The binder covers a helical surface on the target, the protein with UniProt accession A7UA95, where aromatic and aliphatic side chains lie alongside a few acidic ones. Every structure and binding effect described here is inferred by computation, and none is measured.

Target sequence: ASLSLLSISDLVPDLQFIFFWMSNAIEILYFIQQKSPAYMQTIELMDDKAGSKESLLSATISANEEAMTILEEVIMYTFQQCVYYITKTLYVVLPGLLDCNPFGTEPSSEQCRRAAGVCVCAVCVMPEAVRRVVSVFQTTSDLLQQYQVHSEIQSQMFAYLFFFTNVSLFNQLIDKGPARGWFQRSRVLQIQASVKILLDWAKGAGHNHLAQKFFAKFCSTVTILASPPQQLSQMSWKALCAEHPSLKPVQLHRILTQYQLMAELGPLPIWQPSSEDEAYIYRTVDLLESFENH

Starting design, an 81-residue minibinder: SKVRITIEVEGPPRVAEILARVIRWLAEKMGAEEVEVRVEDGRVTITITGLSEEMAKYLLELIKRLAEKYGVKVTYEIEEL

The two are predicted to dock like this:
């Protein structure tokens, strides 16, 4: 039973029920929007005896407005419920991306070792931890397609799932990374390879833009941490902010501090915050991201 | 102007159950005074009392569209109160 909470497949019956509701509500809303003007025109063309035409038109407008309001509430509610169940599963499986080794430990890992400094995606193997995360995204995609959910709603759902993935991984890296050794260069390269597998899935599924936009903070963090020391130490604070706009000053400062420690670049600060950012690099309330306001 | 609608849904039991739940929810949101659902040997009967005639006709059009999409057979009667 507890193992079933680690797999999206155990939630599929509940998700199918909720997607059924959402798909129905979207279909009905679309139908009302398309048919309402034609029905109103039909009423206007009717012979008007004793003013019944105006009464029918008013009642029809009121009924349409009530139905649309109800359906919008159903869509919003079912969307929130889908997101709730899917993100419960994501919350459980996402931490494994930070601990897994996509390069493997078998003889085939010589192939990974030869390419590790050049291209992480070409030699990556899908470890179980990455497969579990990809499975959540793939199952969600399959259900959305099965129930023919409108493409705009599908985009909103994946935008939120990438946002949730971003926040969850970023917060865990920042909060637990020092104790777990996740800032060590070999681990960062492993994390980068694991993230690449998810990004490749997103590209193949047609969601690359959403991943680029909503998964940006964690990806920027990993990009900075994976950078060669000679390249990164030569970049100014302003240049890093411009290249990584998703990172708040306190977040960038923390990442660079960990980078400097792990790259053994000495104790003296290499990157000097701009004067306007200097006030914000110690705002610990802004260090971790909130799952709210999506 | 108030009516009673009796709706019968025939089809796969899981689909019929889901449709009945959606219909109950919609009817209640649209102002139905009473909604009764009965399940008998693969048929689901939904009785909705107290909707205005205009809302009832609108609800039935919605149900017909749902039935077509999900491959269930829906029949209905409207009775003035």
């Amino acid at each position: 039973a507890s193992l079933s909470l680690l797999s999206i497949s155990d939630l599929v019956p509940d998700l199918q029920f909720i997607f059924f509701w959402m798909s129905n509500a979207i279909e009905i809303l679309y139908f009302i929007q398309q048919k309402s003007p034609a029905y109103m025109q039909t009423i206007e063309l009717m012979d008007d005896k004793a003013g019944s035409k105006e009464s029918l038109l008013s009642a029809t407008i009121s009924a349409n407005e009530e139905a649309m309001t109800i359906l919008e509430e159903v869509i919003m509610y079912t969307f929130q419920q889908c997101v709730y169940y899917i993100t419960k599963t994501l919350y459980v499986v996402l931490p494994g991306l930070l601990d897994c080794n996509p390069f493997g430990t078998e003889p085939s890992s010589e192939q990974c070792r030869r390419a590790a400094g050049v291209c992480v995606c070409a030699v990556c193997v899908m470890p179980e931890a990455v497969r579990r995360v990809v499975s959540v995204f793939q199952t969600t995609s399959d259900l959305l397609q099965q129930y023919q959910v409108h493409s705009e709603i599908q985009s909103q759902m994946f935008a939120y799932l990438f946002f949730f993935t971003n926040v969850s991984l970023f917060n865990q890296l920042i909060d637990k990374g020092p104790a777990r050794g996740w800032f060590q260069r070999s681990r960062v390269l492993q994390i980068q390879a694991s993230v690449k597998i998810l990004l490749d899935w997103a590209k193949g599924a047609g969601h690359n833009h959403l991943a680029q936009k909503f998964f940006a903070k964690f990806c920027s963090t990993v990009t900075i941490l994976a950078s060669p020391p000679q390249q990164l130490s030569q970049m100014s604070w302003k240049a890093l902010c411009a290249e990584h706009p998703s990172l708040k000053p306190v977040q960038l400062h923390r990442i660079l501090t960990q980078y400097q420690l792990m790259a053994e670049l000495g104790p003296l600060p290499i990157w000097q915050p701009s004067s306007e950012d200097e006030a914000y690099i110690y705002r610990t309330v802004d260090l971790l991201e909130s799952f709210e306001n999506h | 102007s108030k009516v009673r609608i009796t709706i019968e849904v025939e089809g796969p039991p899981r689909v019929a159950e889901i449709l009945a739940r959606v219909i109950r929810w919609l009817a209640e949101k649209m102002g139905a005074e009473e909604v009764e659902v009965r399940v008998e040997d693969g048929r689901v009967t939904i009785t909705i009392t107290g909707l205005s005639e205009e809302m009832a006709k609108y609800l039935l059009e919605l149900i017909k569209r749902l039935a077509e999409k999900y491959g269930v057979k829906v029949t209905y009667e409207i009775e003035e109160l």

The surface draws on two stretches of the target, P13 to I32 and A59 to T78. Below, target residues are always labelled as such, and all others belong to the binder. Each design is made from the baseline, the best design so far. The first baseline is the starting design, which has no reliable placement on the target.

## Design 1: E53K, L62I, R65Y

With E53K, L62I and R65Y, binding is expected to stay as poor as the baseline's. These helix 2 substitutions reverse one charge, reshape a hydrophobic side chain and trade another charge for a ring. The binder still finds no definite position, so there are no contacts to interpret, and the set is dropped.

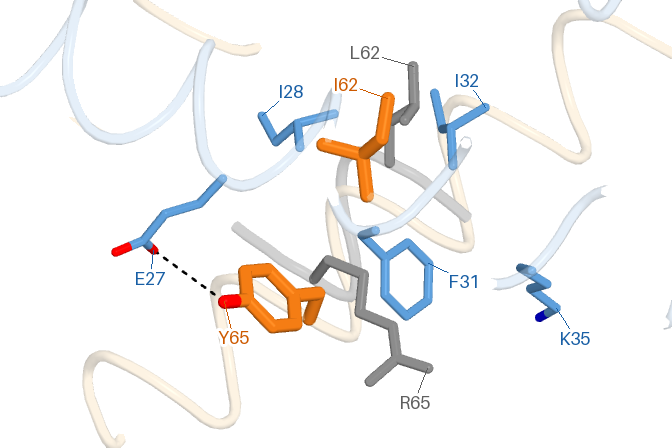
R65Y and L62I, with old side chains in gray and new ones in orange, are shown with target E27, I28, F31, I32 and K35 in blue. Here and below, any dashes link polar atoms that lie close in one sampled model; the text follows the consensus of the predictions, so the two can differ.

## Design 2: L66Y

Carrying L66Y, the binder is predicted to bind as poorly as the baseline. A larger, aromatic side chain on helix 2 leaves the placement unresolved, and the starting design remains the baseline.

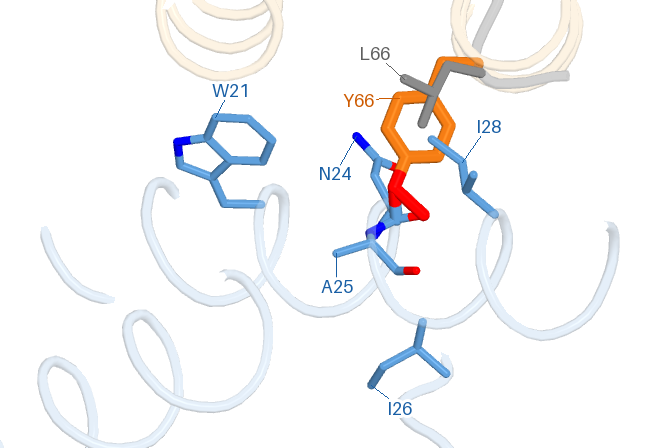
L66Y is shown with target W21, N24, A25, I26 and I28.

## Design 3: K29E, M30A

K29E and M30A together are predicted to favor complex formation strongly over the baseline. The binder now has a defined position, in which helix 1 sets E29 against target N24 and I28, and A30 against target F20 and W21. Alanine may let the helix approach rings that methionine would crowd, but its effect cannot be separated from the charge reversal. Both substitutions enter the baseline.

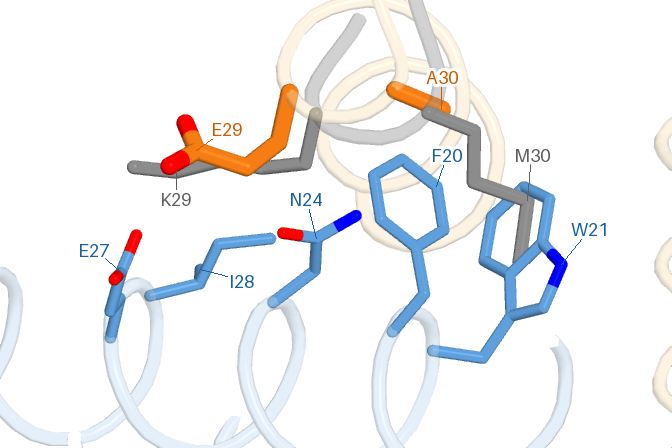
K29E and M30A are shown with target F20, W21, N24, E27 and I28, with the old binder laid onto the new pose.

## Design 4: E54R, E61Q, L62I

Judged against the baseline, E54R, E61Q and L62I confer a large gain in predicted binding. All lie on helix 2. R54 rests on target F17, as E54 does, and adds a salt bridge to target D14. Q61 retains the hydrogen bond to target Y77 and now also packs against that residue, while I62 meets the same target W21, V74 and Y77 as leucine. On helix 1, L19, W25 and L26 gain contacts with target I70, L71 and V74, respectively.

Shedding negative charge plausibly suits this acidic surface, though no single substitution can take the credit. All three are carried forward.

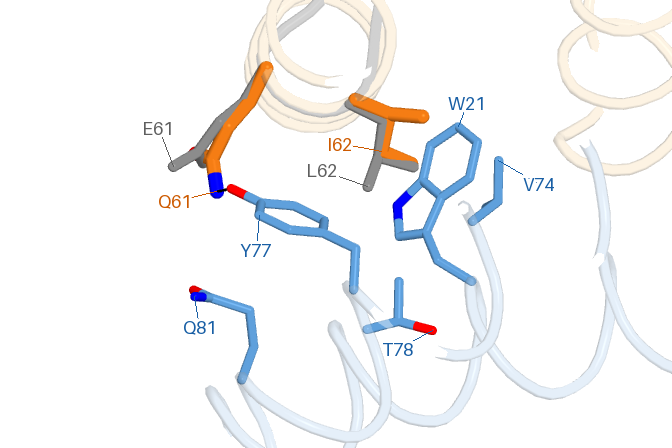
L62I and E61Q are shown with target W21, V74, Y77, T78 and Q81.

## Design 5: I18Y

Once I18Y is introduced, binding is expected to fall far below the baseline. I18, on helix 1, nestles among target A63, E66, A67 and I70, whereas with tyrosine the binder can no longer be placed reliably. The ring is probably too large for this close approach of helices. I18 stays.

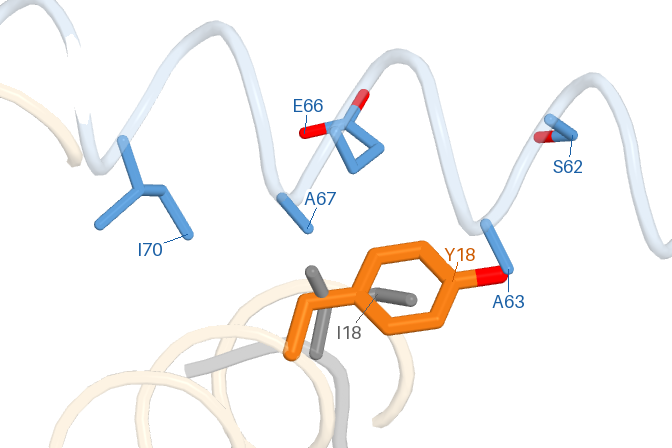
I18Y is shown with target S62, A63, E66, A67 and I70.

## Design 6: L19I

Carrying L19I, the binder is about unchanged from the baseline in modelled binding. Leucine at this helix 1 position leans on target I70, which isoleucine only grazes. Elsewhere, L26 and L51 gain packing against target W21 while M55 and Y58 lose it, so the shifts may balance. L19 is retained.

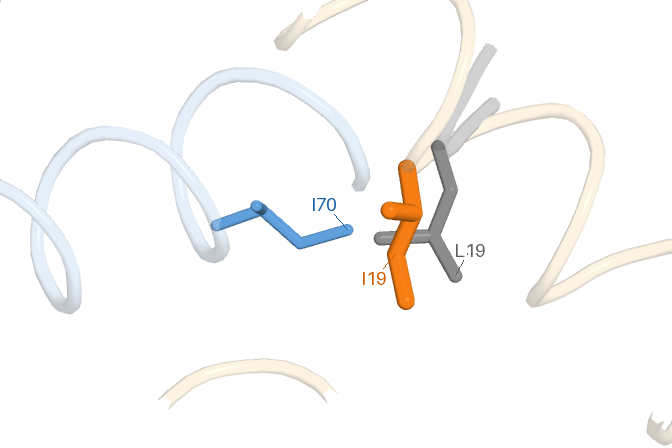
L19I is shown with target I70.

## Design 7: R14E, L59F, Q61K

R14E, L59F and Q61K are predicted to leave complex formation near the baseline level. On helix 1, R14 hydrogen-bonds to target S62 and forms a salt bridge with target E66. Glutamate loses both and brings a like charge close to that acid. On helix 2, F59 keeps leucine's contact with target W21, while K61 gives up the hydrogen bond and most contact with target Y77. These losses do not explain the level outcome, although new packing by L26 may compensate. The baseline stands.

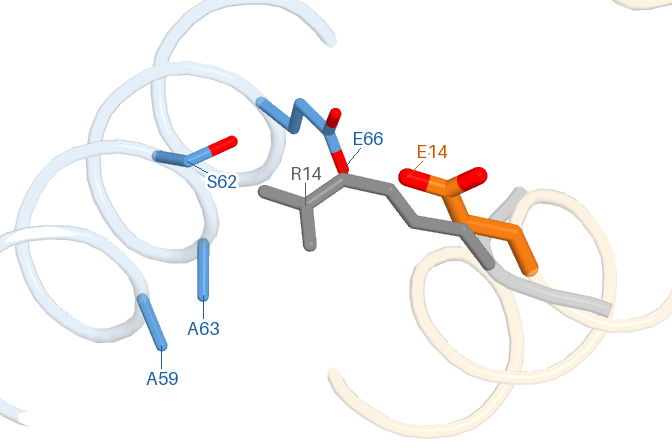
R14E is shown with target A59, S62, A63 and E66.

## Design 8: R14E, R65Y

Against the baseline, R14E and R65Y confer essentially no change in computed binding. E14 has no lasting target contact to replace those of arginine. On helix 2, Y65 exchanges a salt bridge with target E73 for a hydrogen bond and packing, and still lies against target Y77. The substitutions could each be neutral or could cancel, and the pair is not adopted.

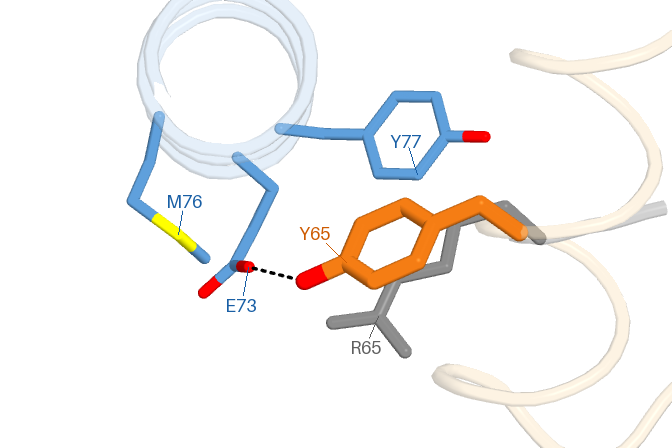
R65Y is shown with target E73, M76 and Y77.

## Design 9: R65Y, L81K

With R65Y and L81K, binding is expected to increase over the baseline. Y65 again replaces the salt bridge to target E73 with a hydrogen bond and rests on target Y77. Position 81, in the terminal loop, makes no persistent target contact before or after. L26 and L51 gain packing on target W21, and M55 gains a backbone hydrogen bond to it, while Y58 loses contact with target W21 and T78.

Tyrosine may suit a site offering both an acid and a ring, with R14E masking that benefit in design 8, but an indirect contribution from L81K is also possible. Both substitutions join the baseline.

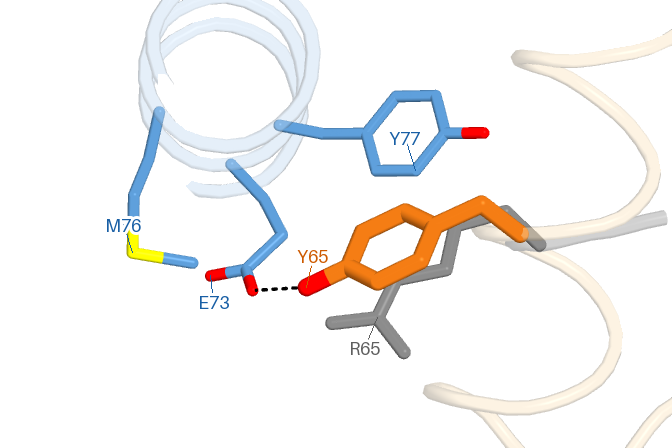
R65Y is shown with target E73, M76 and Y77.

## Design 10: R14E, R21L, Q61E

Bearing R14E, R21L and Q61E, the binder roughly matches the baseline in predicted binding. Helix 1 loses the salt bridge from R14 to target E66 and the hydrogen bond from R21 to target N64. Position 61 only brushes target Y77 in this baseline, and glutamate does the same. The lost polar contacts seem to be worth little, perhaps because water competes for them. Nothing is carried forward.

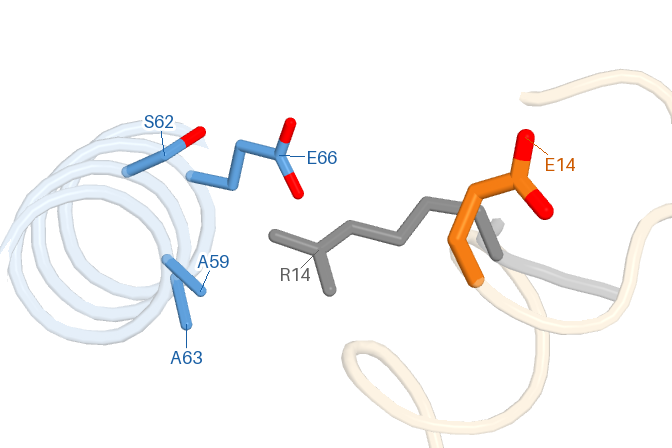
R14E is shown with target A59, S62, A63 and E66.

## Design 11: R14E, R21H, Q61E

R14E, R21H and Q61E are expected to leave complex formation about where the baseline has it. Histidine, like leucine, fails to replace the bond to target N64, and E14 and E61 behave as in design 10. Position 21 appears tolerant of quite different side chains. The baseline is unchanged.

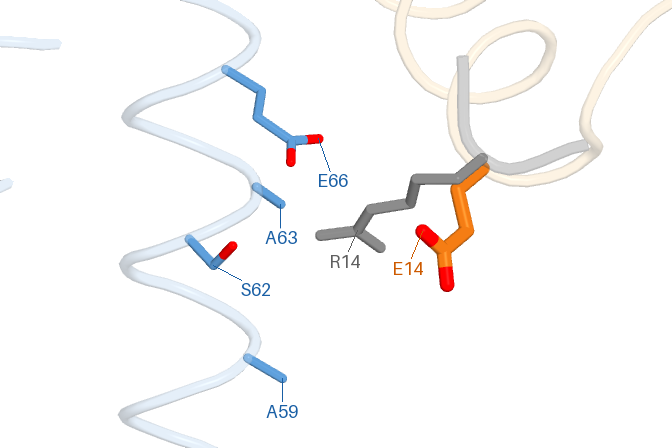
R14E is shown with target A59, S62, A63 and E66.

## Design 12: V22M

Compared with the baseline, V22M confers greatly diminished predicted binding. Methionine touches the same target A67, I70 and L71 as valine, but its helix 1 neighbors lose contacts: I18 with target A63 and A67, and W25 with target A67. E29 also comes near the like charge of target E27. The longer side chain probably wedges the helices apart, so a substitution can keep its own contacts while spoiling others. V22 stays.

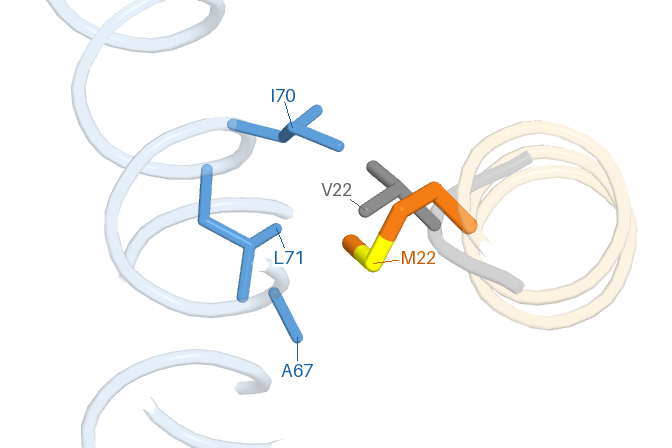
V22M is shown with target A67, I70 and L71.

## Design 13: R14E, R21Q, Q61T

Once R14E, R21Q and Q61T are made, binding is expected to slip slightly below the baseline. The bonds to target E66 and N64 disappear again, and I18 loses target A63, although T61 packs more closely on target Y77 than glutamine does. Design 11 shares these losses, so the contacts do not explain the small drop. The baseline is kept.

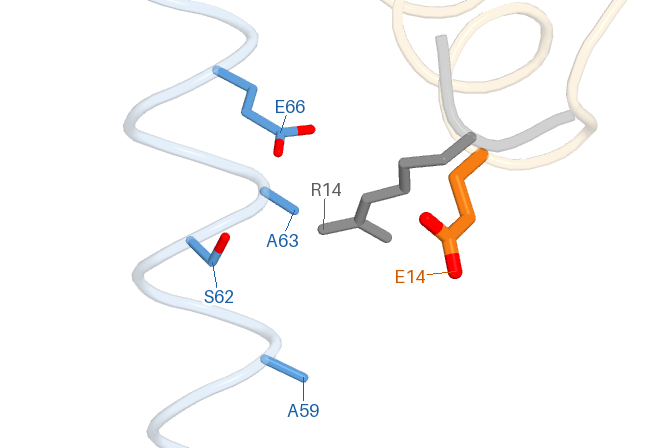
R14E is shown with target A59, S62, A63 and E66.

## Design 14: W25T, M55W

Carrying W25T and M55W, the binder is severely impaired in modelled binding relative to the baseline. W25, on helix 1, spans target I28, I32, A67 and L71, whereas threonine reaches only target I28. On helix 2, W55 preserves methionine's contacts with target F17, F20 and W21. I18 also loses target A63 and A67. Removing the broad ring at position 25 is a likely cause, but added bulk at 55 may contribute. Neither substitution is kept.

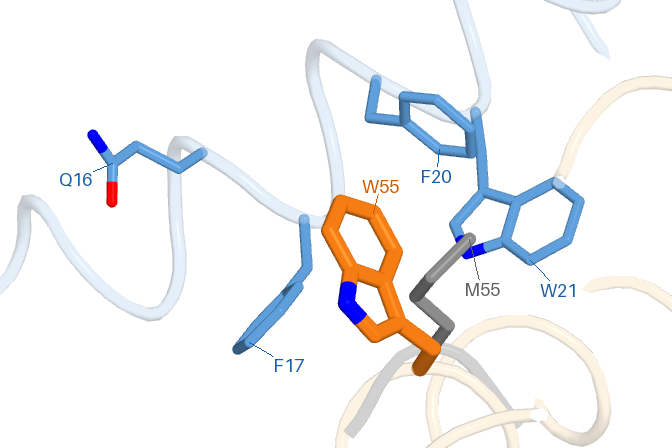
M55W is shown with target Q16, F17, F20 and W21.

## What the target wants

The best design overall is design 9, which carries K29E, M30A, E54R, E61Q, L62I, R65Y and L81K and is predicted to bind far better than the start.

Final sequence: SKVRITIEVEGPPRVAEILARVIRWLAEEAGAEEVEVRVEDGRVTITITGLSERMAKYLLQIIKYLAEKYGVKVTYEIEEK

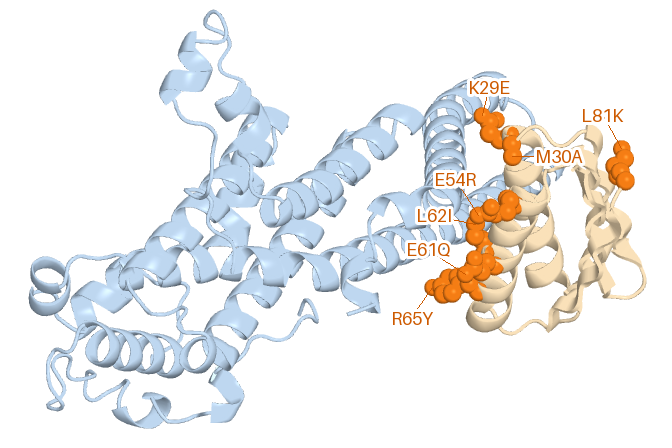
The final complex is shown with the target in pale blue, the binder in pale orange and side chains that differ from the start as orange spheres.

The predictions favor a closely fitted hydrophobic face built from two helices. Helix 1 needs compact, branched I18 and V22 against target A67 and I70, and probably the broad ring of W25 to bridge both target stretches. Small A30, beside target F20 and W21, is favored together with E29. Hydrophobic L26, L51, M55, L59 and I62 also surround target W21.

Around this core, the favored combinations place positive R54 at target D14 and aromatic Y65 at target E73 and Y77, though neither is tested alone. Positions 14, 21 and 61 accept varied side chains at little predicted cost, and position 19 accepts isoleucine. The changes to avoid are extra bulk at 18 or 22, and shrinking 25 while enlarging 55.